Side-chain changes in a minibinder against acyl carrier protein

The surface of acyl carrier protein covered by this 92-residue minibinder is largely helical. It has a hydrophobic stretch of isoleucine, valine, leucine and tyrosine side chains, along with charged residues and adjoining loops.

Target sequence: MNDYLNELTLLFQEVLENEDINLTEETNANDIDEWDSINHIYLVVEIEKKFNIKFSSSQILEWKNVGDIITSIKEKMK

Starting binder sequence: MSKEELVRIFELLVQIGGGPGYFGAEKFRKVLKKFAEKHPKLLKIYNEYFAPGEFKKAPDSEEVKRIAREIVEEHPEEVEKFLKEVKEVLNQ

Modelled complex:
């Protein structure tokens, strides 16, 4: 079961204002033009709000793709 | 945008926006320095963690959050201008 990818897809579409976004775990910022440095921070804050979690700065700095984000969500929710 | 969200965005920018390589750290440091010159507690953070030019350690999350909350509460428009300037610099 992973509805995290579906939930993140909807969240990315909303925050980045692009309804054509369809995430895979391999998706990274180079794949999406709107996913720039500041929007990355906005995405982090919206994810934290949606899942009621807080990421550490070291976690955020280590992310390479959406799959890493999902892993961090699962770790924080345990 | 709520004040709580603004505080968190500001906190994250300070903690990771100065990091090596990911957000155009040199450009961010310049914008942060200019903003911090108006806010003594933030300037102390800047001088300790960002001014040397090498990012060795992120500042303490709770200290940054407290400072961010004070600035957001007293000067929300200045914080919003800072975020806009950061976006312009990092996306150029």
């Amino acid at each position: 079961m992973n509805d995290y990818l579906n939930e993140l897809t909807l969240l990315f579409q909303e925050v980045l204002e692009n309804e054509d976004i369809n995430l895979t775990e391999e998706t990274n910022a180079n794949d999406i033009d709107e996913w720039d440095s500041i929007n990355h921070i906005y995405l982090v804050v919206e994810i934290e709000k949606k899942f009621n979690i807080k990421f550490s700065s070291s976690q955020i700095l280590e992310w390479k793709n959406v799959g890493d984000i999902i892993t961090s969500i699962k770790e924080k929710m345990k | 945008m709520s004040k709580e969200e603004l505080v968190r965005i500001f906190e994250l920018l300070v903690q990771i926006g100065g990091g090596p390589g990911y957000f155009g750290a040199e450009k961010f440091r310049k914008v942060l320095k200019k903003f911090a010159e108006k806010h003594p507690k933030l300037l102390k953070i800047y001088n300790e963690y960002f001014a040397p030019g090498e990012f060795k350690k992120a500042p303490d999350s709770e200290e940054v959050k407290r400072i961010a909350r004070e600035i957001v509460e007293e000067h929300p428009e200045e914080v919003e201008k800072f975020l806009k300037e950061v976006k312009e610099v990092l996306n150029q």

All structures, and all effects on binding, were computed rather than measured. Each variant was built on the best design so far, called the incumbent, and compared with it.

In the starting model, the binder's first helix laid Ile9, Leu12, Leu13 and Ile16 along the hydrophobic stretch, while its Glu5 and Arg8 paired with opposite charges. Binder Tyr22 and Phe23, in the following loop, lay around target Ser37, His40 and Ile41.

1. Arg8Ser, in the binder's first helix, gave a predicted loss. The arginine had formed a salt bridge with target Glu48, hydrogen-bonded to the backbone of Phe55 and rested against Val45 and Lys54. Serine kept only the Val45 contact, probably because it was too short to reach the polar partners and had no charge to offer the glutamate.

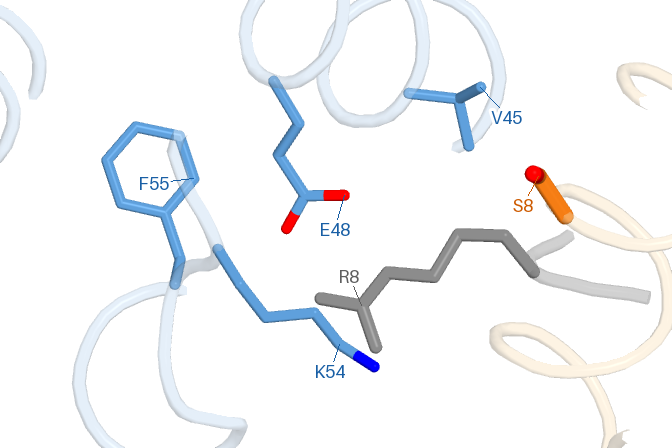
Arg8Ser is shown with the old side chain in gray, the new one in orange, and target Val45, Glu48, Lys54 and Phe55 in blue. In every panel, a dashed line is a polar contact in that particular model; the text counts only contacts that most of the models share.

2. With Ile9Trp in the first helix and Tyr22Gln in the loop, predicted affinity was lower. Tryptophan retained the isoleucine's contacts with target Tyr42 and Val45 and added Ile41. Glutamine, however, lost the tyrosine's packing and hydrogen bond with target His40 and only grazed Ser37. This made the loop mutation the likelier cause, although the two were not separated.

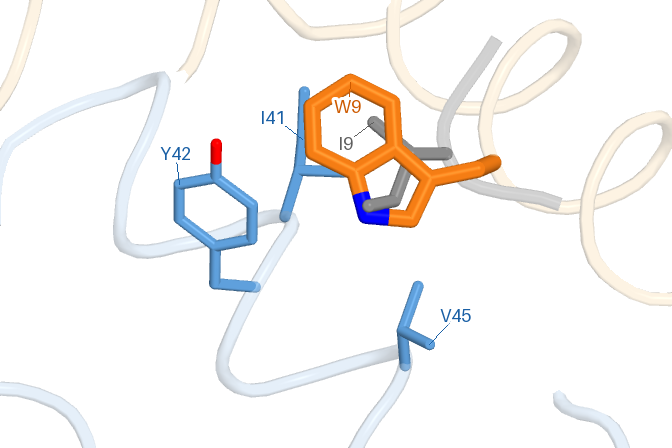
Ile9Trp is shown with target Ile41, Tyr42 and Val45.

3. Met1Arg, at the binder's N-terminus, together with Ile9Thr left the prediction about level. Arginine settled against target Tyr42, which methionine had hardly reached. The smaller threonine kept Tyr42 but let go of target Val45, which binder Glu5 picked up. These changes may have offset each other, and neither mutation was kept.

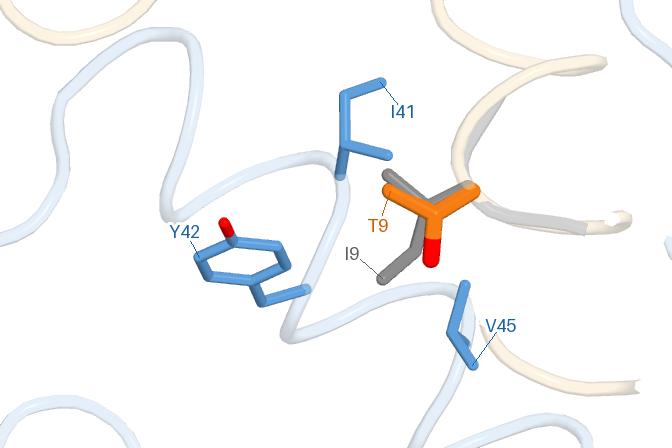
Ile9Thr appears beside target Ile41, Tyr42 and Val45.

4. Ile16Met, farther along the first helix, made essentially no difference to predicted affinity. Methionine covered the same target residues as isoleucine: Ile41, Ile60 and Leu61. This nonpolar patch seemed to accept a flexible chain as readily as a branched one. The starting design remained the incumbent.

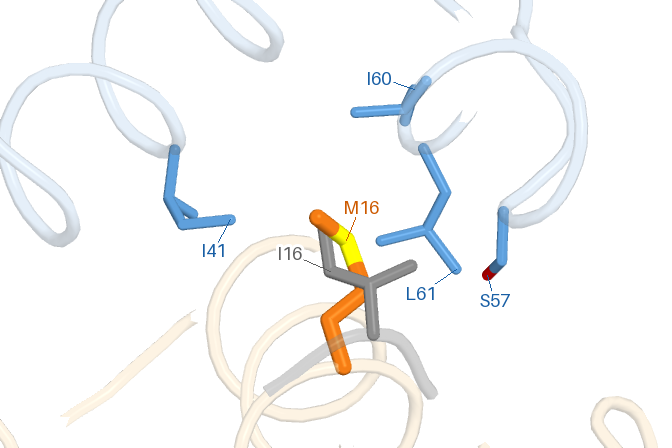
Ile16Met is drawn with target Ile41, Ser57, Ile60 and Leu61.

5. The pair Leu12Arg and Phe23Met came out behind in the prediction. Leucine had lain against target Ile41 and Val44, whereas arginine reached Lys54 and Ile60, formed a salt bridge with Glu48 and took over the Phe55 backbone hydrogen bond from binder Arg8. In the loop, methionine traded the phenyl ring's packing for a backbone hydrogen bond to target Ser37. The new polar contacts may not have repaid the lost hydrophobic cover and the placement of a positive charge near target Lys54.

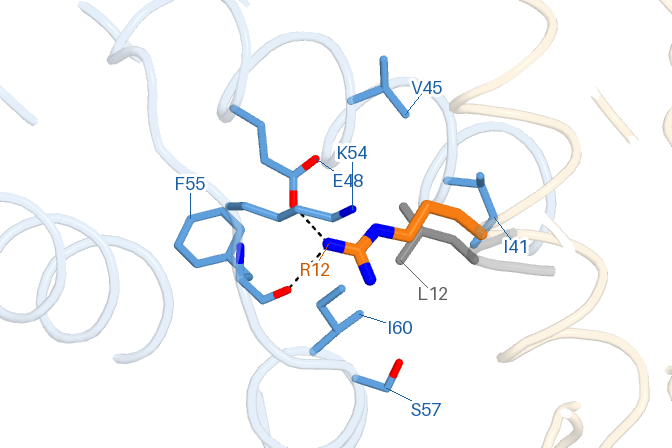
Leu12Arg is shown among target residues including Ile41, Glu48, Lys54 and Phe55.

6. Glu5Leu and Arg8Val, both in the first helix, produced a large predicted loss. The glutamate, though close to the like-charged target Glu46, had formed a salt bridge with Lys49, so the pair removed the binder's links to both Lys49 and Glu48. The model could not place this variant reliably, leaving its new contacts unknown. The original charges may have helped to position the helix.

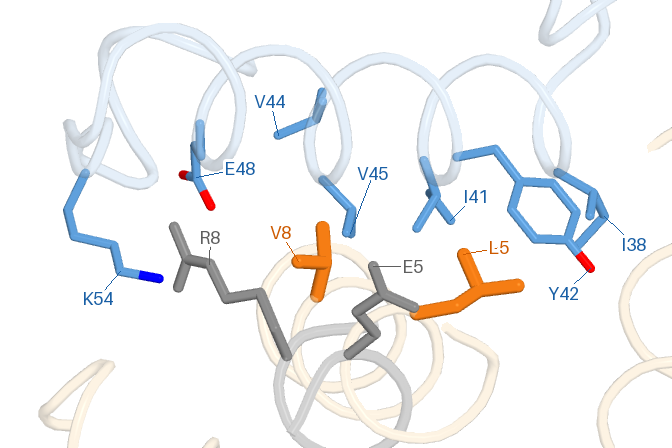
Arg8Val and Glu5Leu appear with target residues including Tyr42, Val45, Glu48 and Lys54.

7. Arg8Ala alone was expected to hurt binding. Again, no dependable arrangement of the complex emerged. Like serine and valine, alanine cannot supply the arginine's salt bridge or side-chain hydrogen bond, which suggested that this position needed both length and positive charge.

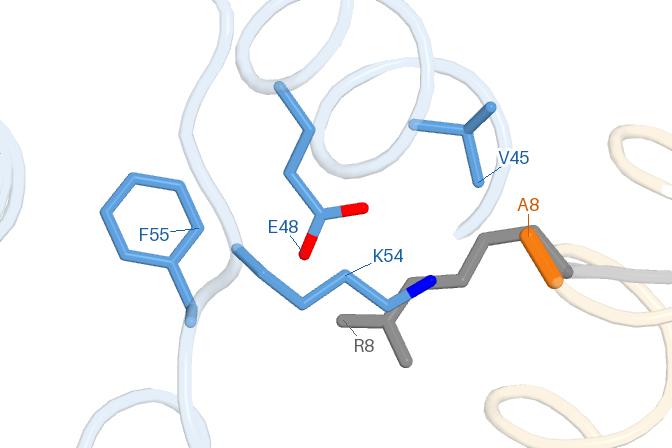
Arg8Ala is drawn with target Val45, Glu48, Lys54 and Phe55.

8. Ile16Leu in the first helix and Gly19Val in the loop gave a predicted gain. Leucine kept target Leu61 but gave up Ile41 and Ile60. Valine also reached Leu61, where glycine had made no lasting contact, and binder Tyr22 joined them. Fuller burial of that target leucine may explain the result, though neither mutation could take the credit alone. Both were carried forward in the new incumbent.

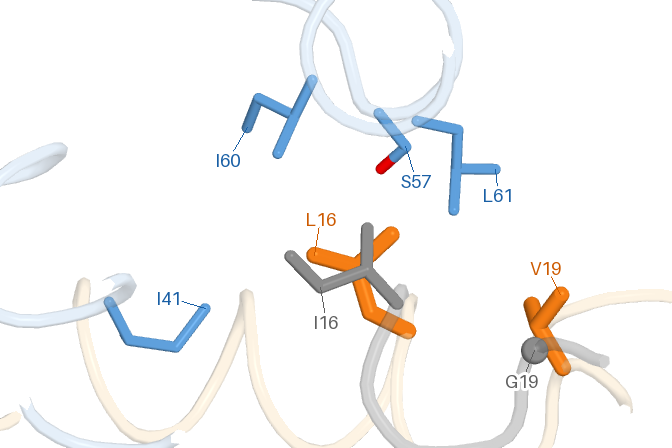
Ile16Leu and Gly19Val are shown with target Ile41, Ser57, Ile60 and Leu61.

9. Predicted affinity was higher with Phe23Pro in the binder's loop. Phenylalanine had leaned on target Ser37 and Ile41, while proline sat against Asp36 and made a backbone-to-backbone hydrogen bond with Ser37. Nearby, binder Val19 gained target His40, and binder Tyr22 left target Leu61. Proline restricts the backbone and may have favored a loop shape that fitted this edge of the site. The variant became the incumbent.

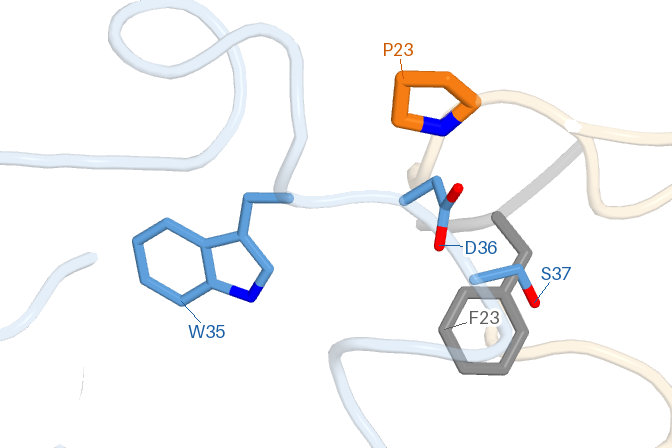
Phe23Pro is shown near target Trp35, Asp36 and Ser37, with the old binder laid onto the new pose.

10. Combining Gly18Ile in the loop with Lys87Glu in the fifth helix led to a predicted loss. Glycine had brushed target Ser37, but isoleucine found no steady partner. Glutamate kept the lysine's packing against target Tyr42 and added a hydrogen bond to it, while contacts along the binder's first helix were reshuffled. The contacts gave no clear explanation, although a branched residue may have suited the loop less well than glycine.

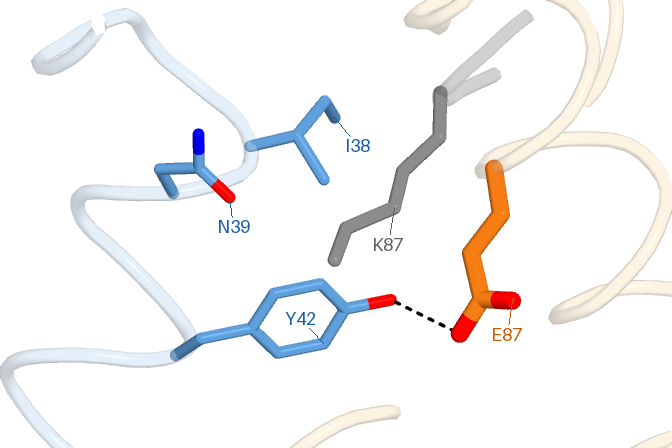
Lys87Glu appears beside target Ile38, Asn39 and Tyr42.

11. Tyr22Ile with Leu83Ala came out far behind in the prediction. In the incumbent, the tyrosine nestled among target Ala29, Trp35, Asp36, Ser37 and His40 and hydrogen-bonded to the histidine. Isoleucine merely skimmed Ser37. Binder Leu83, in the fifth helix, had been marginal to the interface, so losing the tyrosine was the more plausible cause, though alanine might also have affected the binder's own fold.

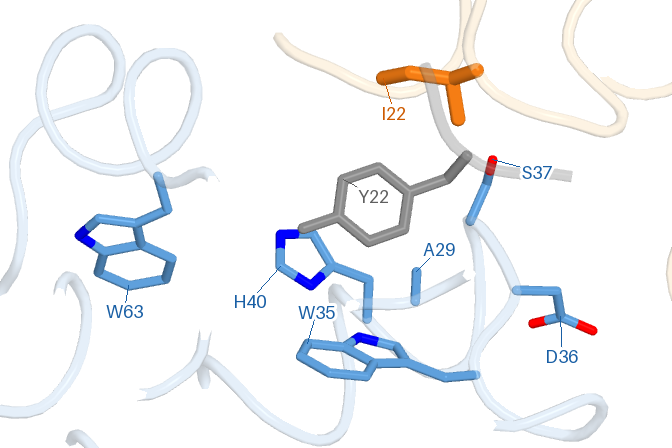
Tyr22Ile is drawn with target Ala29, Trp35, Asp36, Ser37, His40 and Trp63.

12. For Ile9His plus Tyr22Thr, predicted affinity was much lower. Histidine held on to target Tyr42 and Val45 but lost Ile41, and threonine retained only Ser37 from the tyrosine's surroundings. Glutamine, isoleucine and threonine had all failed to reproduce the contact with target His40. This pointed to a need for the hydroxyl-bearing ring, although each replacement came with a second mutation.

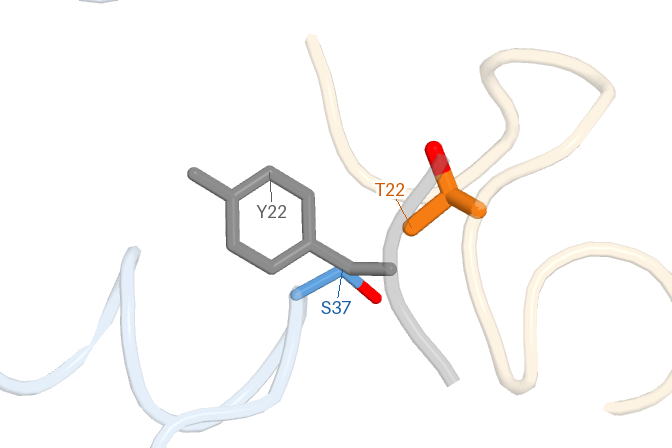
Tyr22Thr is shown near target Ser37, with the old binder superimposed on the new pose.

13. A large predicted loss followed from Pro23Gly and Asp60Ala, in separate binder loops. Glycine lost the proline's contact with target Asp36 and its backbone hydrogen bond with Ser37. The aspartate had only fringed target Ser56, Ser57 and Ser58, and alanine made no stable contact. Added flexibility at binder position 23 was a reasonable suspect, but it was not tested alone.

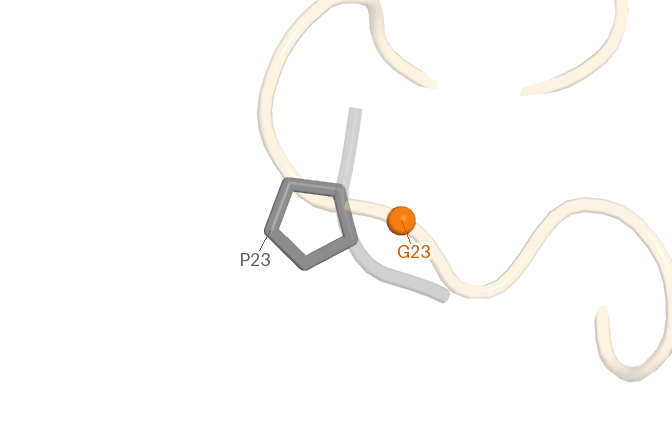
Pro23Gly is shown with the old binder laid onto the new pose and no target residue near enough to draw.

14. Val19Gly, a return to the starting residue, was expected to hurt binding greatly. Valine had covered target His40 and Ile41 and made a backbone hydrogen bond to Ser37, none of which glycine maintained. Binder Pro20 also lost target Leu61, and binder Tyr22 lost target Ala29. With proline at position 23, the valine appeared to help seat the whole loop.

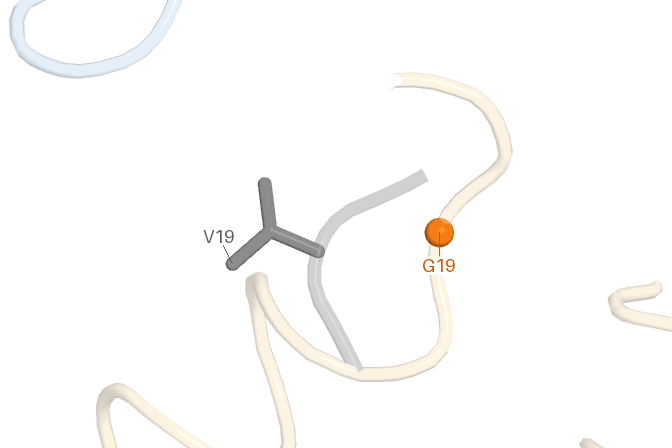
Val19Gly is shown with the old binder superimposed on the new pose and no target residue within drawing range.

15. Arg8Ser combined with Pro23Phe made predicted affinity much lower. Serine again kept only target Val45, and phenylalanine touched Ser37 without the proline's backbone hydrogen bond or Asp36 contact. The binder shifted on the target, and neighboring loop residues lost partners. Both incoming residues had been disfavored in earlier single comparisons, so both probably contributed.

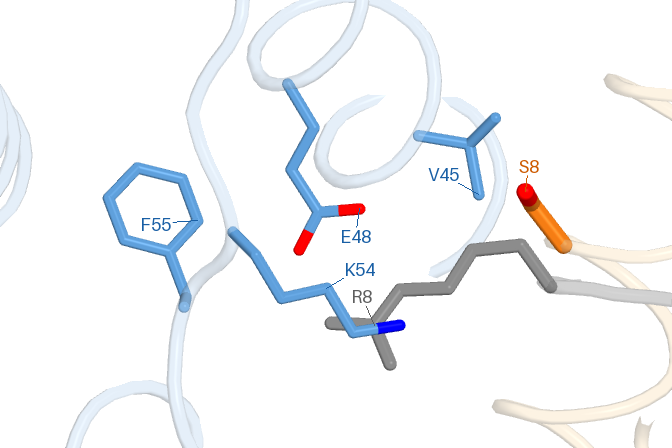
Arg8Ser appears with target Val45, Glu48, Lys54 and Phe55.

16. Val19Gly together with Pro23Lys came out ahead in the prediction. Glycine made only glancing contact with the valine's former partners. Lysine, however, preserved the backbone hydrogen bond with target Ser37, lay along Asp33 and Asp36, and hydrogen-bonded to the backbones of Ala29, Ile32 and Trp35. Its ammonium group was well suited to carbonyl oxygens in an acidic loop. Since this design differed from variant 14 only at position 23, the lysine accounted for the turnaround, perhaps by anchoring the binder's loop without help from valine. Both mutations were kept.

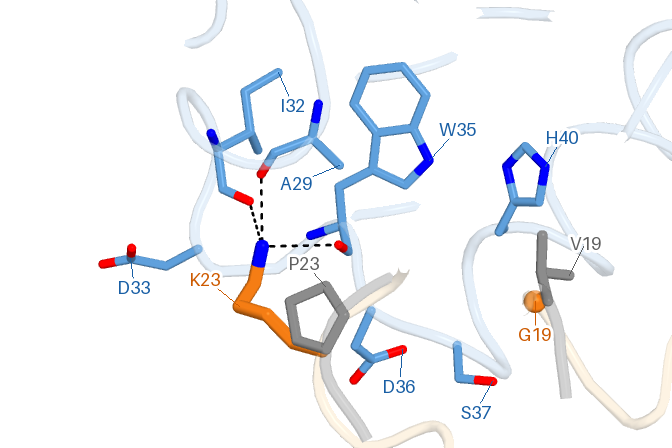
Pro23Lys and Val19Gly are drawn with target Ala29, Ile32, Asp33, Trp35, Asp36, Ser37 and His40.

Variant 16 was the best design overall, with a confidently modelled interface and a large predicted gain over the start. Its net mutations were Ile16Leu and Phe23Lys.

Final binder sequence: MSKEELVRIFELLVQLGGGPGYKGAEKFRKVLKKFAEKHPKLLKIYNEYFAPGEFKKAPDSEEVKRIAREIVEEHPEEVEKFLKEVKEVLNQ

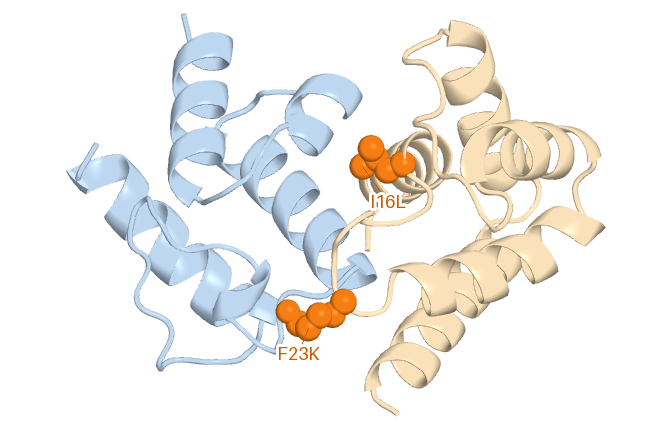
The final complex is shown with the target in pale blue, the binder in pale orange, and the Ile16Leu and Phe23Lys side chains as orange spheres.

Against this target, the predictions favored a hydrophobic helix face flanked by polar anchors. Binder Ile9, Leu12, Leu13 and Leu16 covered the target's nonpolar surface, including Ile38, Ile41, Val45 and Leu61, and position 16 tolerated several hydrophobic shapes. On one flank, binder position 8 called for a long, positive arginine to reach target Glu48 and the Phe55 backbone, alongside the pairing of binder Glu5 with target Lys49. On the other, the models favored tyrosine at binder position 22, against target His40, and lysine at 23, donating hydrogen bonds to the target backbone around Ile32.

The predictions argued against shortening binder Arg8, and against glycine at 19 when proline occupied 23. On the weaker evidence of paired mutations, they also discouraged replacing binder Tyr22, putting arginine at 12, or placing glycine at 23.